The binder covers a largely hydrophobic surface of NPC intracellular cholesterol transporter 2, formed by β-strands and neighbouring loops rich in valine, isoleucine and proline, with a few polar and charged residues among them. The structures and binding effects described here all come from computation, and none has been measured.

Target sequence: MLPAALMLLALSASALAQEVHFKDCGTSFGALKSVKVTPCIVQPCHLQKGQCYSVNVTFTSISDSKGSKAVVHGIVMGVPVAFAIPEPDGCKSGVKCPIEKDKTYNYVAKLPVQKSYPSIQLVVKWELRDDNDQGLFCWELPVQIE

Starting minibinder: GEAAAAFAAASPEGFARLLELAIEFGLENGFPPFDPDGDWDEQFERNFNQYEFSDEEFERFLERYLQ

Here is the predicted structure of the unmutated complex.
Amino acid sequence: MLPAALMLLALSASALAQEVHFKDCGTSFGALKSVKVTPCIVQPCHLQKGQCYSVNVTFTSISDSKGSKAVVHGIVMGVPVAFAIPEPDGCKSGVKCPIEKDKTYNYVAKLPVQKSYPSIQLVVKWELRDDNDQGLFCWELPVQIE
Amino acid sequence: GEAAAAFAAASPEGFARLLELAIEFGLENGFPPFDPDGDWDEQFERNFNQYEFSDEEFERFLERYLQ
Repeated sequence: MLPAALMLLALSASALAQEVHFKDCGTSFGALKSVKVTPCIVQPCHLQKGQCYSVNVTFTSISDSKGSKAVVHGIVMGVPVAFAIPEPDGCKSGVKCPIEKDKTYNYVAKLPVQKSYPSIQLVVKWELRDDNDQGLFCWELPVQIE
Repeated sequence: GEAAAAFAAASPEGFARLLELAIEFGLENGFPPFDPDGDWDEQFERNFNQYEFSDEEFERFLERYLQ
């Protein structure tokens, strides 16, 4: 009884780290390999107020760069609203800088959802930009805050 | 913009207020309310592709709430 219940729990935990379907908004299709949002079992991702979510982006760089900067917007009712994330420096977010062209990286960040946020549907737009303000990746993901 | 930045000044409450104002703006300018009984993917594709508001329009709206 316990061994079967433990196996089911292990399978459930593994399912929480699924790749999400996203809209690629980057200028170099194919550079962005995957986006994982944890937890997000069923899309659209339902983001609970007061919870913090993990984002893991696998991408291959199109350029050499000493630094990188993450830029996040929430598109609310057709309005792009800038969203401040805890760590905007991509070089502090799992990307080993300097960034080398054609090398694959894992960008890892937190997406905190504050208790004060309204219950809304929005599109998260997440960019990583190099030293020349060129997009290393761009993706868009519909979410519901609740 | 300058108005949006004033609302988003380093606190969750300021950013939350900005999100609430974006909802109000969208509803005033014809963005349809979300129908929970409708097709989710269809509504997201249609609504977010069909309604595009400029930063200037929203910045002018926000100025109503700053002094």

The binder's second helix lies along the target's Val76 to Phe83 stretch and its Ser116 to Ile120 segment. A loop passes the target's Met77 and leads into the third helix, which reaches the target's Val123 and Pro142. Mutations are always in the binder, and the starting design is the first lead.

## Step 1

Gly26Ala, Pro32Arg and Tyr51Glu together are predicted to weaken binding. Ala26, in the second helix, rests against the target's Met77, which loop position 32 only grazes before or after. In the third helix, Glu51 loses tyrosine's faint contact with the target's Gly78, while the binder's Glu52 comes near the target's Glu140, possibly causing repulsion. The starting design stays.

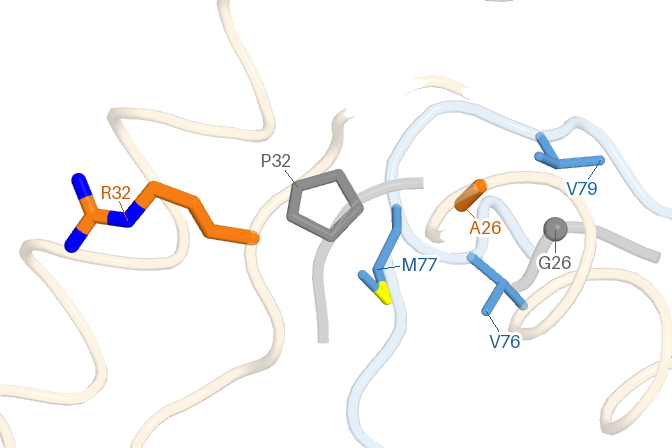
Gly26Ala and Pro32Arg beside the target's Val76, Met77 and Val79, with old side chains gray, new ones orange and target residues blue. Here and below, any dashes link polar atoms that lie close in one sampled model; only those that persist from model to model count as bonds in the text.

## Step 2

Phe44Gly is predicted to be severely damaging. From the third helix, Phe44 covers the target's Gln121, Leu122, Val123 and Pro142, and without it no reliable binding arrangement emerges. Glycine probably leaves this patch uncovered and may also loosen the helix.

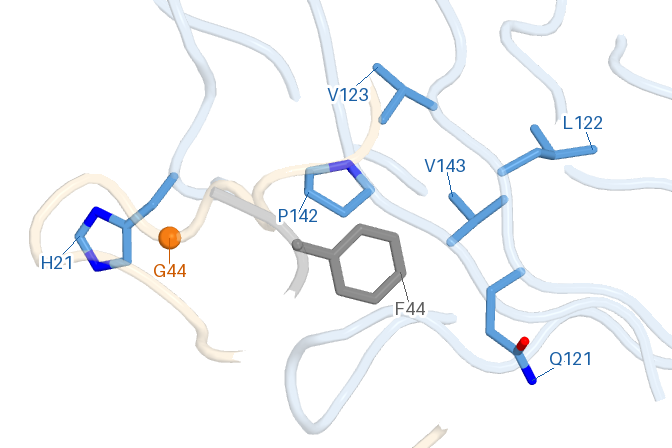
Phe44Gly laid onto the earlier pose, near the target's Gln121, Leu122, Val123 and Pro142.

## Step 3

The combination of Leu18Glu, Phe31Val and Phe48Asp is predicted to be harmful. Glu18 puts a charge against the target's nonpolar Val81, and Val31 keeps the target's Met77 but loses Gly78. Asp48 trades packing on the target's Ile75 and Val123 for a salt bridge with Lys23, and the binder shifts. The ion pair apparently cannot offset the other changes.

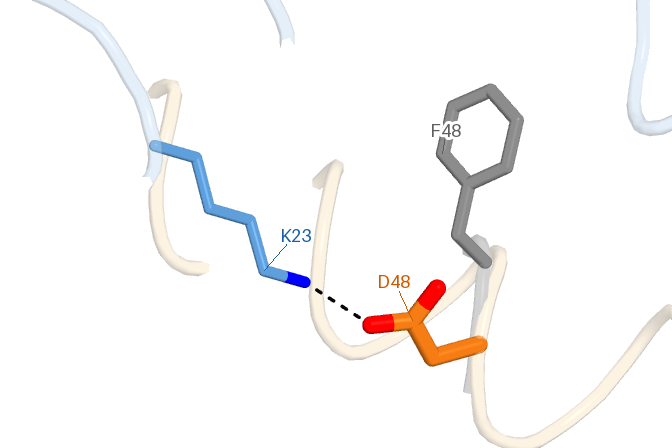
Phe48Asp and the target's Lys23, with the old binder laid onto the new pose.

## Step 4

Pro36Phe, Tyr51Glu and Glu57Arg are jointly predicted to strengthen binding. Loop residue Pro36 has no lasting partner, whereas Phe36 spreads over the target's Pro44, Gln121, Pro142, Val143 and Gln144. Glu51 now lies against the target's Ile75 and Pro80 and forms a backbone hydrogen bond with Gly78, despite the like charge of Glu140 nearby. Position 57 stays off the interface. The added aromatic surface is a plausible source of the gain, though no mutation is isolated. This design becomes the current lead.

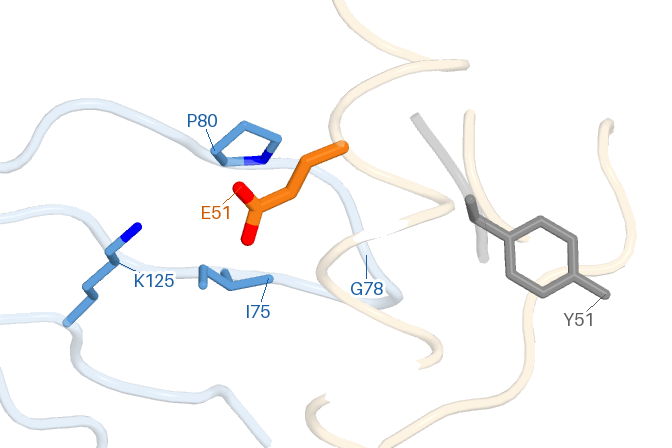
Tyr51Glu near the target's Ile75, Gly78, Pro80 and Lys125, with the old binder laid onto the new pose.

## Step 5

With Pro12Arg, Leu19His and Phe34Leu, binding is predicted to weaken sharply, and no dependable pose remains. In the current lead, Pro12 touches the target's Gln114, Leu19 nestles among Val81, Pro118 and Ile120, and Phe34 covers Val123 and Pro142. A polar histidine seems ill suited to Leu19's greasy surroundings, but any of the mutations could contribute.

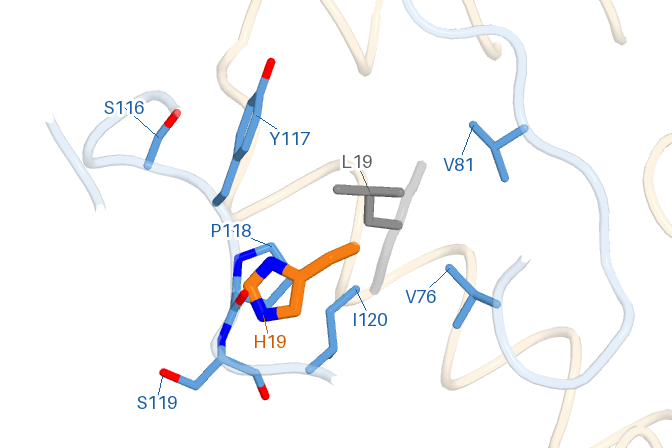
Leu19His laid onto the earlier pose, among the target's Val76, Val81, Pro118 and Ile120.

## Step 6

Pro12Leu, Glu13Asn and Phe34Tyr are predicted to be deleterious as a set. Leu12 loses the target's Gln114, while Asn13 hydrogen-bonds to Ser116. Tyr34 leaves the target's Pro142, settles among Val76, Met77 and Gln121 to Val123, and hydrogen-bonds to the Gly78 backbone. The binder shifts, so these new bonds may come at the expense of fit elsewhere.

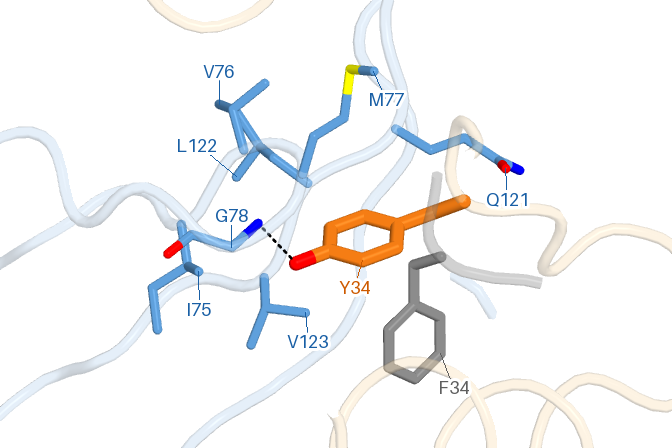
Phe34Tyr with the target's Val76, Met77, Gly78, Gln121 and Val123.

## Step 7

Phe15Leu, Phe31Met and Phe36Trp are predicted to weaken binding. In the second helix, Leu15 keeps the target's Phe83 and Tyr117 but no longer reaches Val81. Met31 retains the target's Met77, and the larger Trp36 gains no partner while losing Gln144. The binder's Glu51 also loses its backbone bond to the target's Gly78. Staying hydrophobic seems insufficient when shapes change.

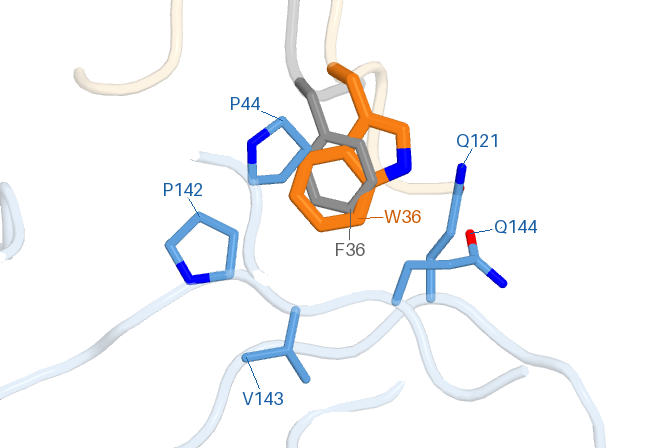
Phe36Trp beside the target's Pro44, Gln121, Pro142, Val143 and Gln144.

## Step 8

On its own, Gly26Ala is predicted to be harmful. The added methyl group firms up contact with the target's Met77, but the binder's Ala22 loses the target's Val76, and Glu51 loses both Pro80 and its bond to Gly78. In this background, a small local gain may disturb the neighbouring packing.

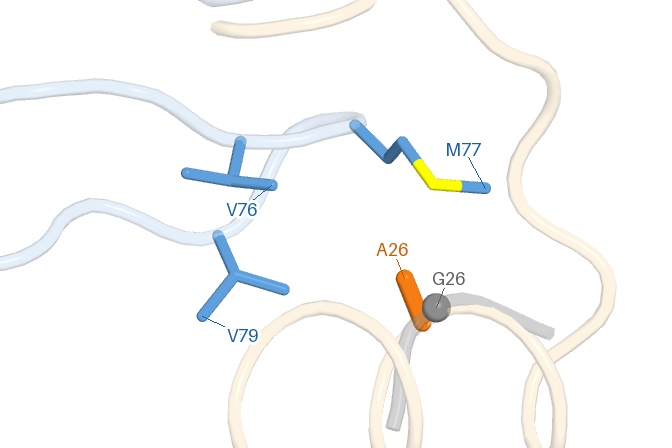
Gly26Ala next to the target's Val76, Met77 and Val79.

## Step 9

Phe34Gly is predicted to weaken binding greatly. The ring that covers the target's Val123 and Pro142 disappears, and glycine merely brushes Gln121. Although the binder's Asp35 gains a backbone hydrogen bond to that glutamine, the loop appears to need its hydrophobic anchor.

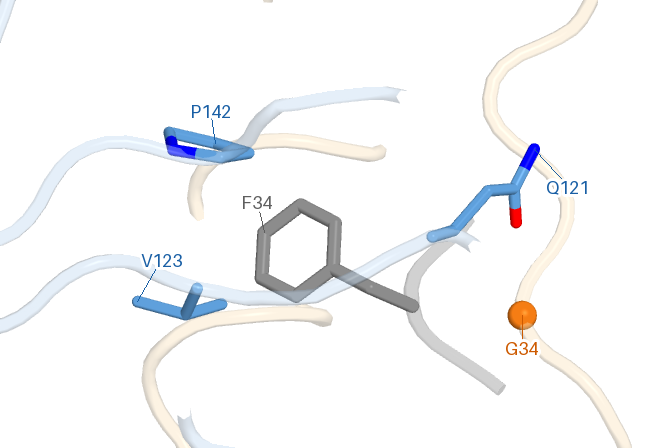
Phe34Gly with the target's Gln121, Val123 and Pro142.

## Step 10

Phe34Lys, too, is predicted to be strongly deleterious. Lysine gives up the target's Val123 and Pro142 and hardly meets Gln121. The binder shifts, and its Phe44 also slips off Val123. A long, charged chain is apparently no substitute for a flat nonpolar ring.

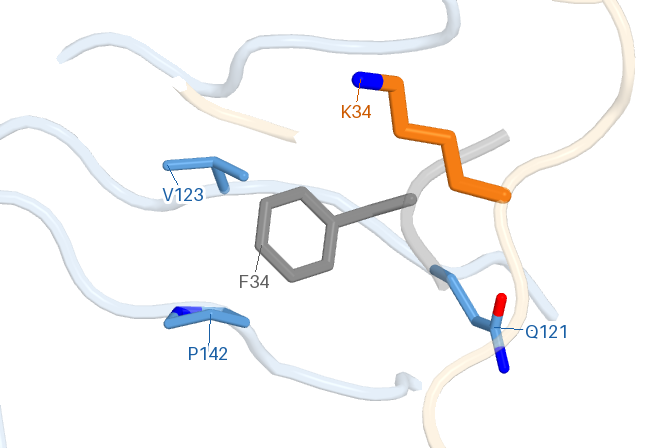
Phe34Lys beside the target's Gln121, Val123 and Pro142.

## Step 11

Phe58Arg is predicted to be very damaging. Phe58, in the third helix, rests on the target's Val79, and the arginine variant has no convincing bound pose. The charge probably suits the valine poorly, and losing the ring might also unsettle the binder's own packing.

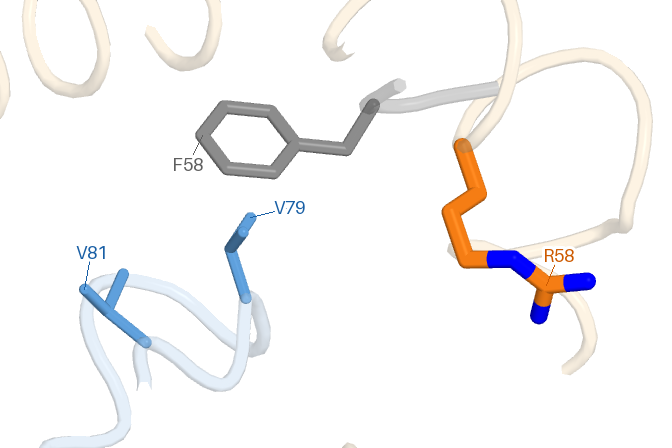
Phe58Arg laid onto the earlier pose, near the target's Val79 and Val81.

## Step 12

Together, Gly26Ala, Asn47Ile and Phe48Glu are predicted to be advantageous. Ala26 again meets the target's Met77, and the binder's Phe31 gains Val79. In the third helix, Ile47 loses the target's Gly78 but offers Ile75 a nonpolar partner in place of an amide. Position 48 has no stable contact before or after, so glutamate may simply suit an exposed site. Since Gly26Ala alone is predicted to hurt, the benefit probably depends on its companions. All three enter the current lead.

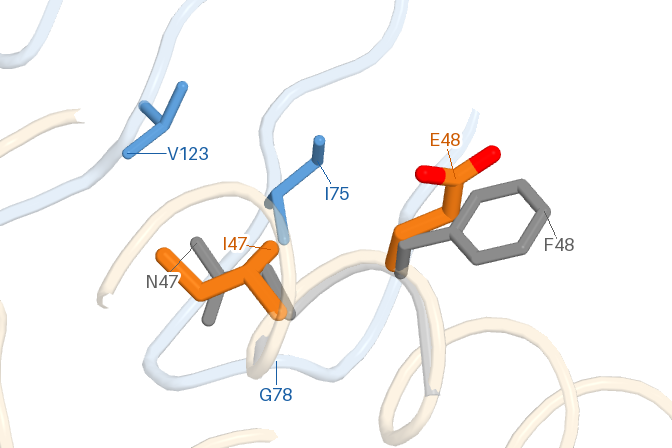
Asn47Ile and Phe48Glu near the target's Ile75, Gly78 and Val123.

## Step 13

Trp40Glu is predicted to be highly harmful. In the third helix, Trp40 lies against the target's His21 and Pro142. Glutamate hydrogen-bonds to His21 but abandons Pro142, and the binder's distant Pro12 loses its backbone bond to the target's Ser116. The polar contact seems a poor exchange for the broad indole ring.

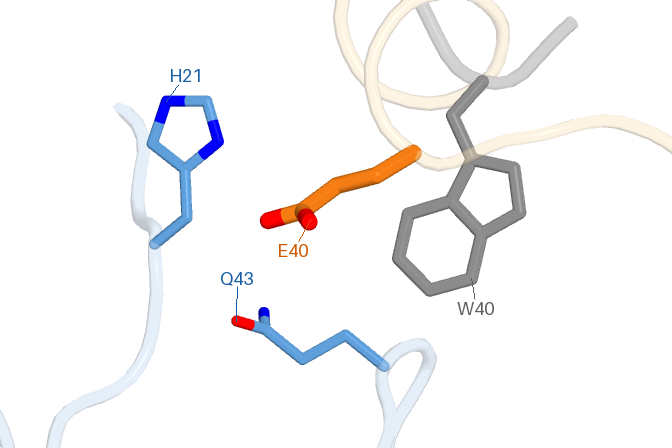
Trp40Glu near the target's His21 and Gln43, with the old binder laid onto the new pose.

## Step 14

Binding is predicted to weaken with Phe15Leu, Phe31Val and Glu51Leu. The smaller Leu15 and Val31 lose the target's Val81 and Val79, respectively. Leu51 keeps the target's Ile75 and Pro80 and removes the charge near Glu140, but forfeits the Gly78 backbone bond and a salt bridge that Glu51 makes with Lys125 in the current lead. The binder's Glu48 takes over that bridge, apparently without making up the losses.

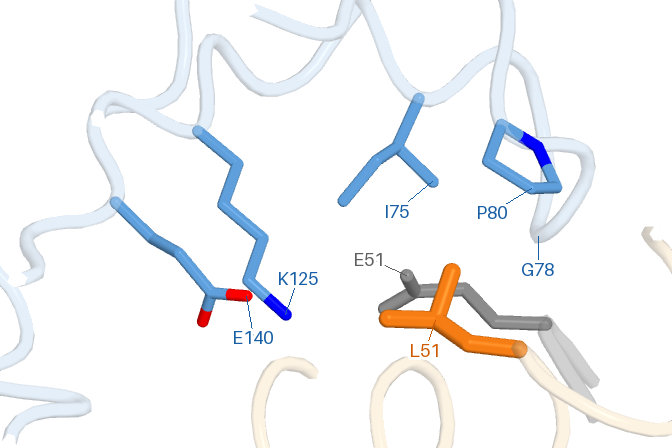
Glu51Leu among the target's Ile75, Gly78, Pro80, Lys125 and Glu140.

## Step 15

Phe25Leu, Phe34His and Phe58Tyr are predicted to be markedly deleterious. Leu25, in the second helix, loses the target's Val79, and Tyr58 only skims it. His34 leaves the target's Pro142 to hydrogen-bond with the backbone of Met77 and Gly78. As with tyrosine, a polar group at position 34 seems to draw the ring away from Pro142, though the thinner cover on Val79 may matter too.

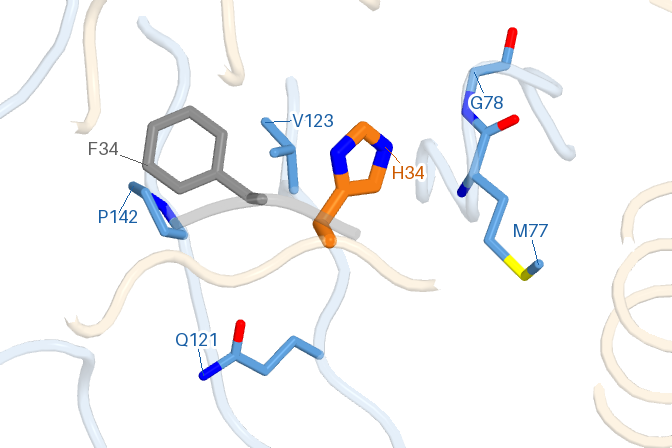
Phe34His with the target's Met77, Gly78, Gln121, Val123 and Pro142.

## Step 16

Ile23Met is predicted to be beneficial. In the current lead, this second-helix isoleucine contacts only the target's Ile120, while methionine also reaches Val76 and Met77. Its longer, flexible chain probably fills the hydrophobic space between these segments better. The mutation is carried into the current lead.

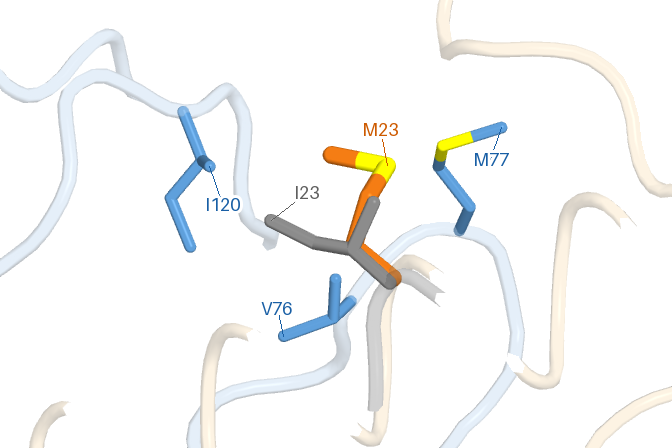
Ile23Met among the target's Val76, Met77 and Ile120.

## Step 17

Phe31Tyr, Pro32Arg and Trp40Glu are predicted to weaken binding substantially. Tyr31 keeps the target's Met77 but loses Val79, and Arg32 stays marginal. Glu40 again bonds to the target's His21, giving up tryptophan's contacts with Phe22 and Pro142, and the binder's Asp41 loses its salt bridge to the target's Lys23. Given step 13, Trp40Glu could account for much of the decline.

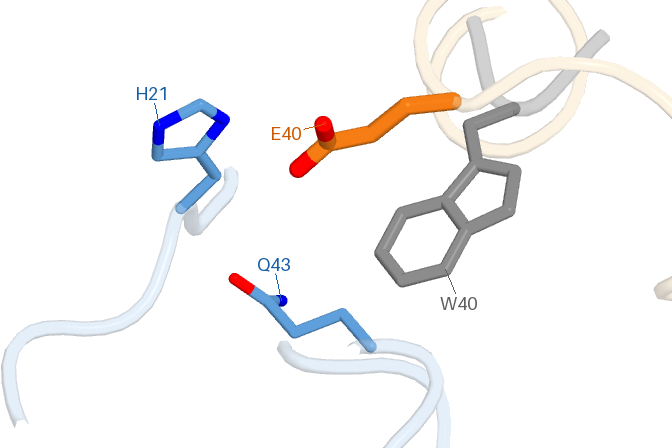
Trp40Glu beside the target's His21 and Gln43, with the old binder laid onto the new pose.

## Step 18

The set of Phe15Ile, Ala16Phe and Phe58Tyr is predicted to be severely harmful. Ile15 loses the target's Phe83 and Tyr117 and scarcely reaches Val81. The bulky Phe16 meets the target's Tyr117 and Pro118 instead of Ser116, while Tyr58 keeps Val79. The binder's Pro12, Leu19 and Glu20 all lose contacts along that same Ser116 to Pro118 loop, suggesting that the second helix sits less well.

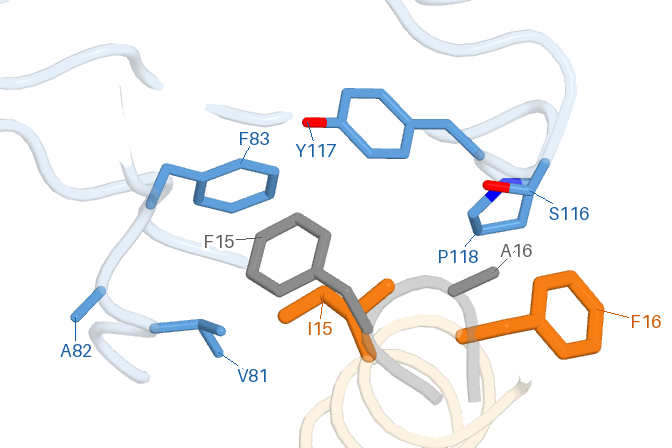
Phe15Ile and Ala16Phe near the target's Val81, Phe83, Ser116, Tyr117 and Pro118.

## Step 19

Glu20Leu, Phe34Gly and Phe44Tyr are predicted to be strongly damaging. Leu20 touches the target's Pro118 as glutamate does. Gly34 loses the target's Pro142 and a backbone bond to Gln121. Tyr44 leaves the target's Val123 and Glu140, keeps Lys23 and hydrogen-bonds to the backbone of His21 and Phe22. Phe34Gly alone carries a large predicted penalty in step 9, so the tyrosine's share is unclear.

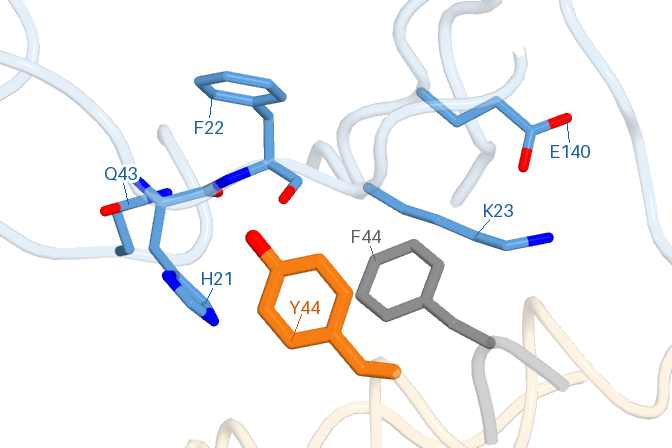
Phe44Tyr near the target's His21, Phe22, Lys23 and Glu140, with the old binder laid onto the new pose.

## What the predictions favor

The best design is the lead from step 16, carrying Ile23Met, Gly26Ala, Pro36Phe, Asn47Ile, Phe48Glu, Tyr51Glu and Glu57Arg. It is predicted to bind much more strongly than the starting design, with a confidently modelled interface.

Final sequence: GEAAAAFAAASPEGFARLLELAMEFALENGFPPFDFDGDWDEQFERIENQEEFSDERFERFLERYLQ

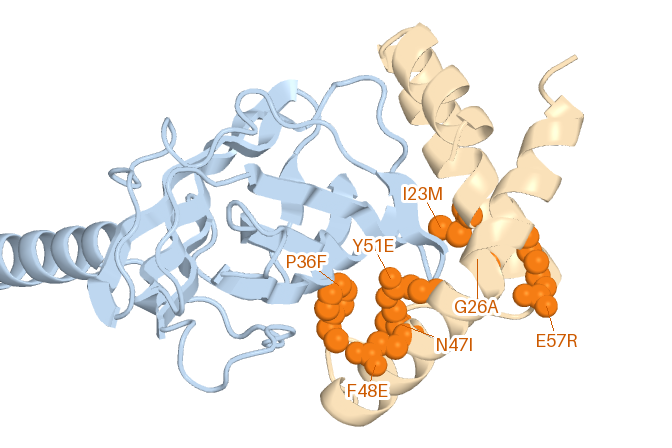
The final complex, with the target pale blue, the binder pale orange and side chains that differ from the start as orange spheres.

The predictions favor well-fitted hydrophobic cover on two regions of this target. Around the target's Pro142 and Val123, they favor aromatic side chains at binder positions 34, 40 and 44, each supported by single mutations, and a phenylalanine at 36 extending toward the target's Pro44. Along the target's Val76 to Phe83 and Tyr117 to Ile120, they favor a flexible methionine at binder position 23 and phenylalanine at 58. Evidence from combined mutations also supports keeping Phe15, Leu19, Phe25 and Phe31, with a small residue at 16.

Polar contacts appear useful around this core, as with the binder's Glu51 at the target's Gly78 backbone and its Asp41 at the target's Lys23, and charge is accommodated at the non-contacting positions 48 and 57. The predictions disfavor replacing the anchoring rings with glycine or charged residues, and trading nonpolar packing for a new hydrogen bond or salt bridge.